Q: The target is a lysozyme inhibitor LprI N-terminal domain-containing protein from Pacificibacter.

Target sequence: MKRLVFIGVLALMPSTGFADDAVLPPQEQVETCLMSQAQSGGPSISCINEAQGSCIQFISDAPQAALLCFLDAQKVWTNYIGARMDFVLEKGGDDLAAVAGIEVKFDLLQNKLQCQRMSELTMLRAAPTEQTQITAARCDATANGLVFAKLVAQSENLK

Starting minibinder: SNVNIKQLVKVIARSIEMAGEEVGQKEAGKEARKAYEEKVEAALEANGGKISVEQALQLLQEVVEENKDDPDLFEALLELFEFLSRPN

Predicted complex (target, then binder):
């Protein structure tokens, strides 16, 4: 009994993982931190700062890398929000997902405008520097992380 | 002084892809990222699992040169390389 195995050349290649796809820890790890903080009465921002530790480590010694890392972290938080919204739709249904989605869009806009306004106020005092740019990028990333944290908290009863 | 090289090459690789997206060339950006990741993997194998920051940037410079025939992507990648190469 002989069987020929056809190898699909196009189906085989995820990227190798020598460089991970994200600058933040896995979404599940961040969610675990958030739930632990909620149970102990601790602040969710502690989990966001811990998650961004890889970017923070560059601020002193590789400030250009820090800036790029926070810009990327902002995008990764948006992906985690999207994945959590998919979970809300799957477990909570269309009506709950629609309400949560409206709130997420509002929160993202409000937080972006707040970070932009703080950056503009800083520039009234002094010309922008590289550290000014890093602080603005960190604000944007942290704001998106806090939107993710709020979404997790509001959907924690879905399993 | 103690830059995490694994994290740095991840930041660089993702920045290459984002540069492609900025110039409306998402697929070319992904191809340039893949080329960078392949060069990093080869360099790690050749150097016992370690590369320096200078080596990571030299590999980015190679990817920039390989994209000279695409003026928009070339310019974006060159700006990325020059930004990362500035003294602290």
């Amino acid at each position: 009994m002989k069987r020929l195995v056809f190898i699909g050349v196009l189906a085989l290649m995820p990227s190798t993982g020598f460089a991970d796809d994200a600058v933040l820890p896995p979404q599940e790890q961040v969610e675990t931190c958030l739930m632990s903080q909620a149970q102990s009465g601790g602040p969710s921002i502690s989990c966001i700062n811990e998650a961004q530790g890889s970017c923070i480590q560059f601020i002193s010694d590789a400030p250009q890398a820090a800036l790029l890392c926070f810009l990327d972290a902002q995008k990764v938080w948006t992906n985690y929000i999207g994945a959590r919204m998919d979970f809300v739709l799957e477990k909570g249904g269309d009506d709950l997902a629609a309400v949560a989605g409206i709130e997420v869009k509002f929160d993202l806009l409000q937080n972006k405008l707040q970070c932009q306004r703080m950056s503009e106020l800083t520039m009234l005092r002094a010309a922008p520097t590289e550290q000014t740019q890093i602080t603005a990028a960190r604000c944007d990333a942290t704001a998106n992380g806090l939107v993710f944290a709020k979404l997790v908290a509001q959907s924690e009863n879905l399993k | 002084s103690n830059v995490n090289i694994k994290q740095l090459v991840k930041v660089i690789a993702r920045s290459i892809e984002m540069a492609g997206e900025e110039v409306g060339q998402k697929e070319a950006g992904k191809e340039a990222r893949k080329a960078y990741e392949e060069k990093v993997e080869a360099a790690l194998e050749a150097n016992g699992g370690k590369i320096s920051v200078e080596q990571a940037l030299q590999l980015l410079q190679e990817v920039v040169e390989e994209n000279k025939d695409d003026p928009d992507l070339f310019e974006a990648l060159l700006e990325l390389f020059e930004f990362l190469s500035r003294p602290n």

A: All structures and binding changes described here are computed, not measured.

Q: The first variant is K10R/E38Q/N88G. The binder's Lys10 forms a salt bridge with target Asp20 and hydrogen-bonds to the Ala22 backbone, Asn88 meets target Asp61 and Pro63, and Glu38 has no lasting contact. What happens?

A: Computed binding goes down. Arg10 rests against target Asp21 without either of lysine's bonds, and Gly88 gives up a hydrogen bond to the target's Asp61 backbone. These losses probably outweigh a new salt bridge from binder Arg86 to target Glu130.

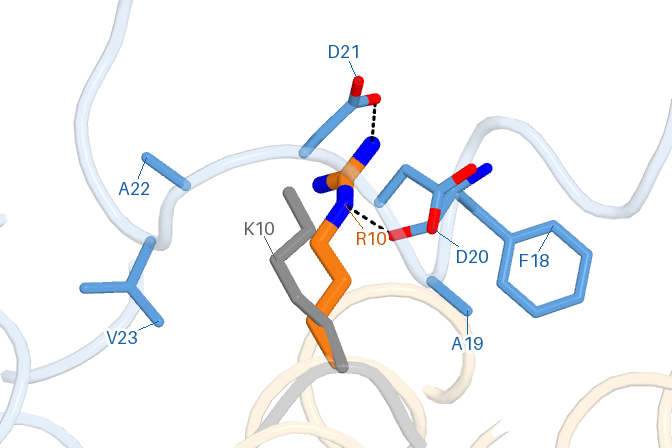
K10R near target Asp20, Asp21 and Ala22, with the old side chain gray, the new one orange and target residues blue. Only one of the repeated predictions is pictured each time, with dashes for its possible hydrogen bonds; the discussion ignores those that don't recur across predictions.

Q: What about N4D/R33F? Binder Asn4 only grazes target Gln57 and Phe58, while binder Arg33 pairs with target Asp21.

A: This is predicted to boost binding greatly, and it becomes the parent. Asp4 hydrogen-bonds to target Gln57, while Phe33 makes no steady contact. The new bond may help, but with a salt bridge gone, the contacts hardly explain so large a gain.

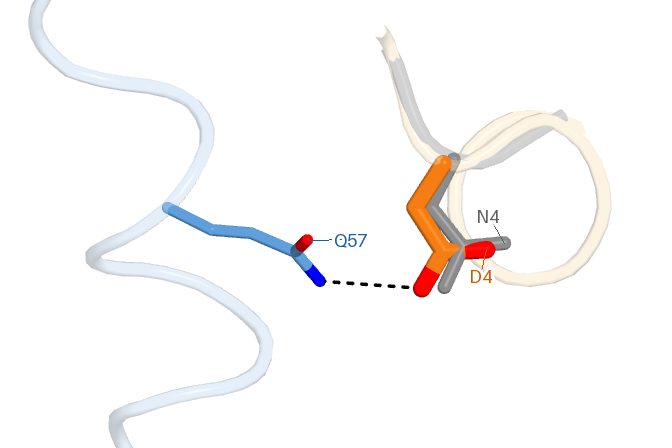
N4D beside target Gln57.

Q: Next is S1H/L8T/L80T. The binder's Ser1 brushes target Asp61, its Leu8 lies against target Phe58, and its Leu80 against target Leu68.

A: It ranks worse than the parent. The binder adopts a different pose, with Thr8 on target Ile102 and Thr80 out of contact. Replacing two leucines with smaller, more polar residues plausibly weakens the hydrophobic face that positions it.

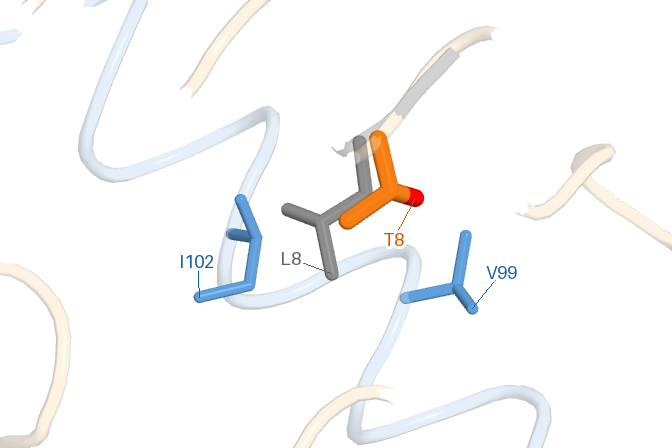
L8T near target Val99 and Ile102, with the old binder superimposed on the new pose.

Q: And Q7M/F83Y/R86L? Binder Gln7 touches target Ser54 and Phe58 and bonds to the Val23 backbone. Binder Phe83 covers target Gln64, Leu67 and Leu68, and binder Arg86 pairs with target Glu130.

A: The set is expected to reduce affinity. Met7 packs against the same three target residues without the hydrogen bond, and Tyr83 adds a bond to target Glu130. However, Leu86 cannot form the salt bridge, and binder Asp4 leaves target Gln57, so the polar losses may dominate.

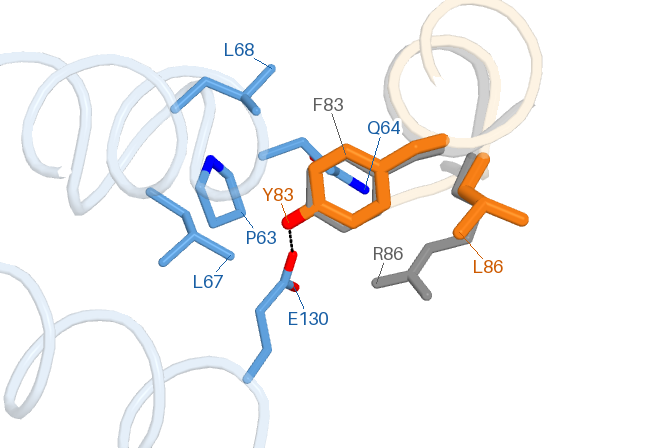
F83Y and R86L near target Gln64, Leu67, Leu68 and Glu130.

Q: Q7M/L8Y/F83Y repeats two of those mutations and also replaces binder Leu8, which sits on target Phe58. How does it fare?

A: Computed binding goes up, making this the new parent. Tyr8 spans target Phe58 and Ala65, Met7 lies along target Val23, Ser54 and Phe58, and Tyr83 again bonds to target Glu130. The broader ring at position 8 may help, but this variant also keeps Arg86, so the two differences cannot be separated.

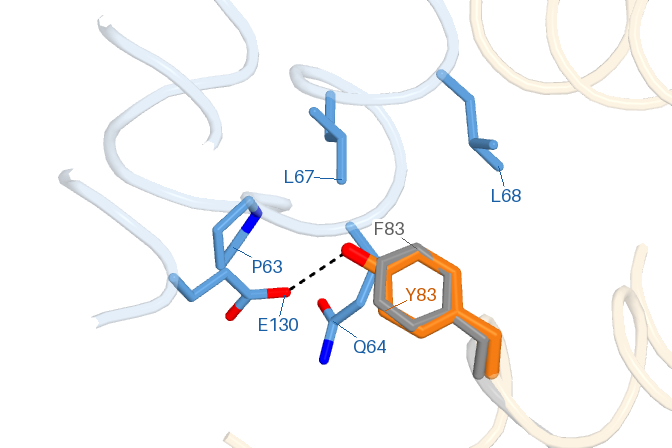
F83Y among target Gln64, Leu67, Leu68 and Glu130.

Q: In V3I/Q55E/R86L, binder Val3 starts on target Phe58 and Gln55 has no stable contact. Binder Arg86 now bonds only through its backbone, to target Gln64.

A: The ranking is about level, so the parent stays. Ile3 touches target Ala62, Glu55 makes no steady contact, and Leu86 merely skims target Gln64. Any gains and losses seem small or offsetting.

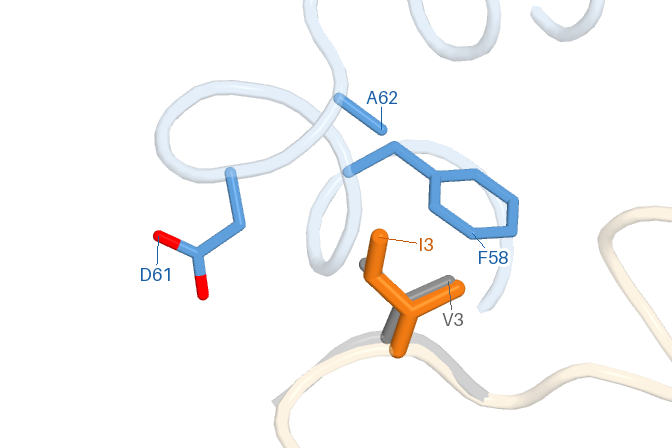
V3I near target Phe58, Asp61 and Ala62.

Q: How about Y8F/M18Q/N88L? The binder's Tyr8 contacts target Phe58 and Ala65, its Met18 contacts target Leu71 and Asp72, and its Asn88 contacts target Pro63.

A: These are predicted to diminish binding. Phe8 keeps both neighbors, but Leu88 makes only glancing contact. Gln18 bonds to target Lys75, which loses its salt bridge with binder Glu21. That trade, along with the lost methionine packing, could account for the drop.

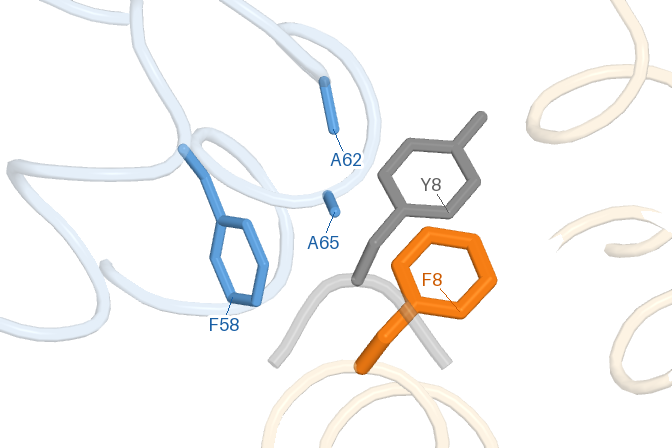
Y8F beside target Phe58, Ala62 and Ala65.

Q: What does V3I/R86L do by itself, given binder Val3 on target Phe58 and the binder's Arg86 backbone bonded to target Gln64?

A: Computed binding is essentially unchanged. Ile3 takes over the contact with target Phe58, and Leu86 loses the backbone bond. Isoleucine appears to be an acceptable substitute for valine here.

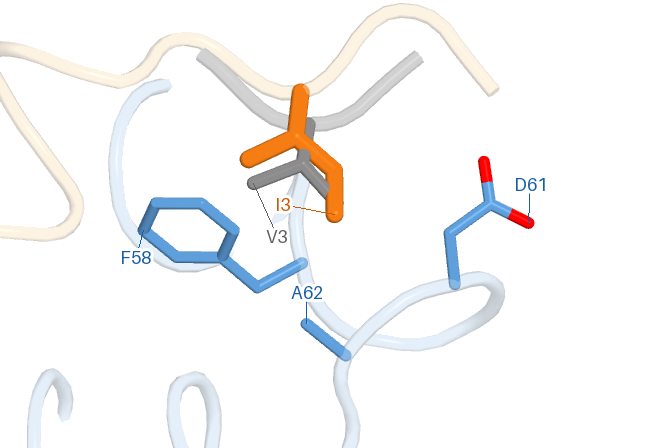
V3I with target Phe58, Asp61 and Ala62.

Q: F81L/R86L pairs the same replacement of binder Arg86, next to target Gln64, with one at binder Phe81, which has no persistent target contact.

A: It ranks about the same as the parent, which is retained. Leu81 stays off the target and Leu86 scarcely reaches target Gln64, suggesting that this parent depends little on either original side chain.

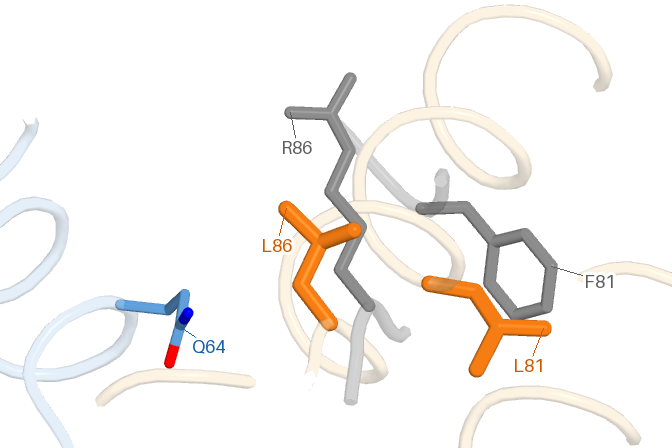
R86L and F81L, shown with target Gln64.

Q: Then comes V11M/E21D/Y83L. Binder Val11 nestles against target Ala65, Leu68 and Cys69, and binder Glu21 pairs with target Lys75. Binder Tyr83 covers target Gln64, Leu67 and Leu68 and bonds to Glu130.

A: Computed binding goes down sharply. Met11 keeps valine's neighbors, though it may crowd them. The binder's Asp21 seems too short to reach target Lys75, and Leu83 loses target Leu67 and Glu130. Any of the three could contribute.

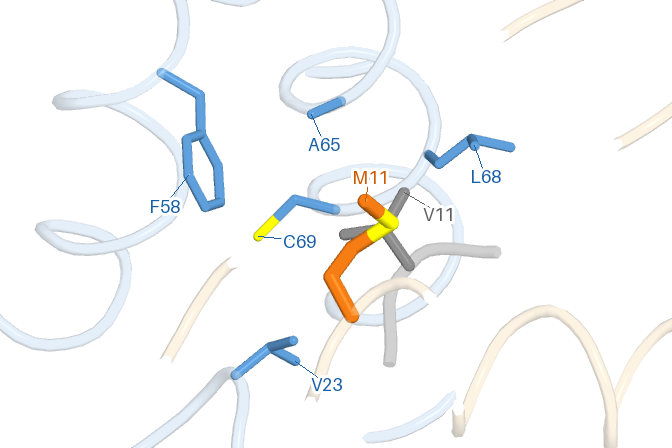
V11M among target Ala65, Leu68 and Cys69.

Q: What of N2F/V3N/E21Y? Binder Asn2 lightly touches target Asp61, while binder Val3 and Glu21 hold target Phe58 and Lys75, respectively.

A: It ranks far worse. The pose shifts, and Phe2 settles on target Phe58, Asp61 and Ala62, but Asn3 and Tyr21 have no lasting contacts. The added ring apparently cannot make up for losing both a hydrophobic contact and a charge pair.

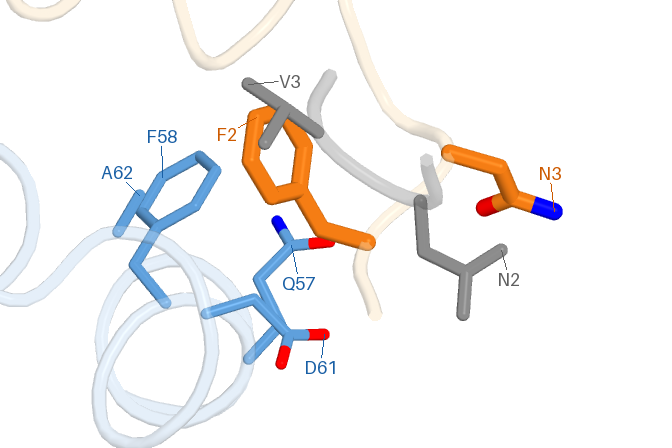
N2F and V3N near target Gln57, Phe58, Asp61 and Ala62.

Q: V11F/R14Y/P87N changes binder Val11, on target Ala65, Leu68 and Cys69, and binder Arg14, paired with target Asp72. Binder Pro87 just grazes target Gln64.

A: This is expected to reduce affinity greatly. No reliable binding arrangement emerges, so new contacts cannot be assigned. Phenylalanine may be too bulky for valine's place, and tyrosine lacks the positive charge that suits target Asp72.

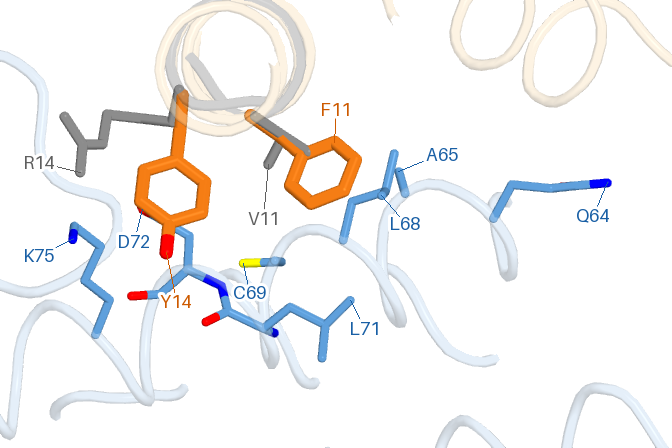
V11F and R14Y overlaid on the parent's pose, near target Ala65, Leu68, Cys69 and Asp72.

Q: And D4G/E17S/K30W? Binder Asp4 now only brushes target Phe58, and neither Glu17 nor Lys30 steadily touches the target.

A: The variant is predicted to diminish binding. Trp30 reaches target Pro14 and Phe18, while Gly4 and Ser17 make little or no contact. The contacts do not explain the decline, though glycine and serine might destabilize the binder's first helix.

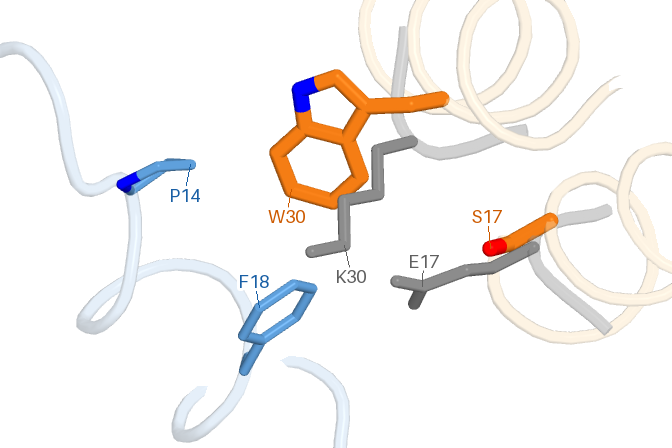
K30W and E17S, shown with target Pro14 and Phe18.

Q: What happens with V11R/E21D/F33D? The binder's Val11 sits on target Ala65, Leu68 and Cys69, its Glu21 pairs with target Lys75, and its Phe33 touches target Asp21.

A: Computed binding goes down steeply, and the placement of the binder becomes uncertain. Arg11 would push a long, charged side chain into a hydrophobic patch, and Asp33 could repel target Asp21. All three variants with a larger residue 11 fare much worse, although each carries other mutations.

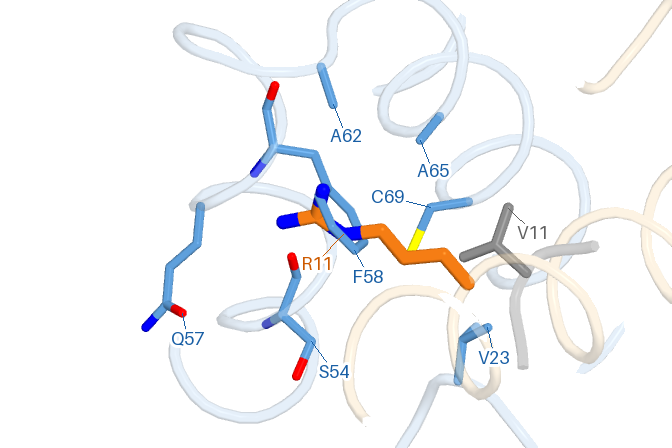
V11R overlaid on the parent's pose, near target Phe58, Ala65 and Cys69.

Q: In V3I/E17A/D70N, binder Val3 rests on target Phe58, while binder Glu17 and Asp70 have no regular target contact. What is the outcome?

A: The combination is expected to enhance affinity and becomes the parent. Ile3 spreads across target Phe58, Asp61 and Ala62, and binder Lys10 and Arg14 gain contacts with target Val23 and Ala22. Earlier variants with V3I ranked level, so Ala17 and Asn70 may matter despite lacking contacts, perhaps by removing negative charge opposite an acidic target.

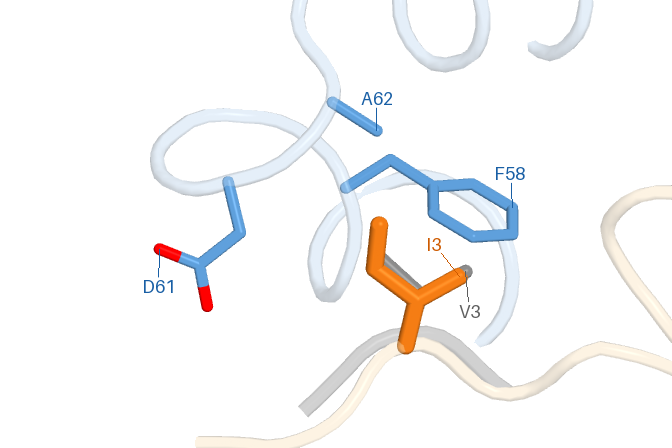
V3I alongside target Phe58, Asp61 and Ala62.

Q: What about I3R/D4H/N88F? Binder Ile3 covers target Phe58, Asp61 and Ala62, binder Asp4 skims target Gln57 and Phe58, and binder Asn88 touches target Pro63.

A: It ranks much worse. His4 lies against target Gln57 and Phe58, and Phe88 against target Pro63 and Gln64, but Arg3 loses contact and binder Tyr83 slips off target Leu67. As with asparagine earlier, a polar residue 3 seems poorly suited to target Phe58.

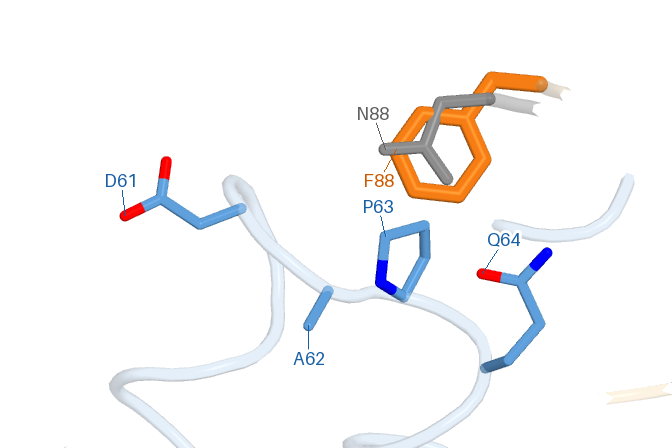
N88F near target Asp61, Ala62, Pro63 and Gln64.

Q: Which design is best overall?

A: It carries V3I/N4D/Q7M/L8Y/E17A/R33F/D70N/F83Y and ranks far better than the start, with a confidently predicted interface.

Final sequence: SNIDIKMYVKVIARSIAMAGEEVGQKEAGKEAFKAYEEKVEAALEANGGKISVEQALQLLQEVVEENKDNPDLFEALLELFEYLSRPN

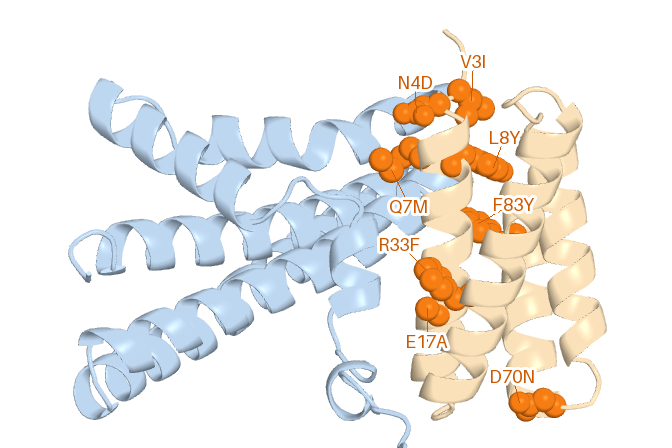
The final complex, with the target pale blue, the binder pale orange and side chains that differ from the start as orange spheres.

Q: What does this target want from a binder?

A: The predictions favor a hydrophobic face bordered by charge pairs, though no mutation appears alone. Around target Phe58, they favor valine or isoleucine at binder position 3, with Met7 and Tyr8. A compact Val11 suits target Leu68 and Cys69. Binder Leu80, Tyr83 and Leu84 also cover target Leu68, with the tyrosine's hydroxyl reaching target Glu130.

At the edges, they favor binder Lys10 by target Ala22, binder Arg14 opposite target Asp72, and binder Glu21, long enough to reach target Lys75. Positions 55, 81 and 86 look more tolerant. They disfavor polar residues at 3, 8 and 80, bulk or charge at 11, losing the ring at 83, and breaking the salt bridges at 14 and 21.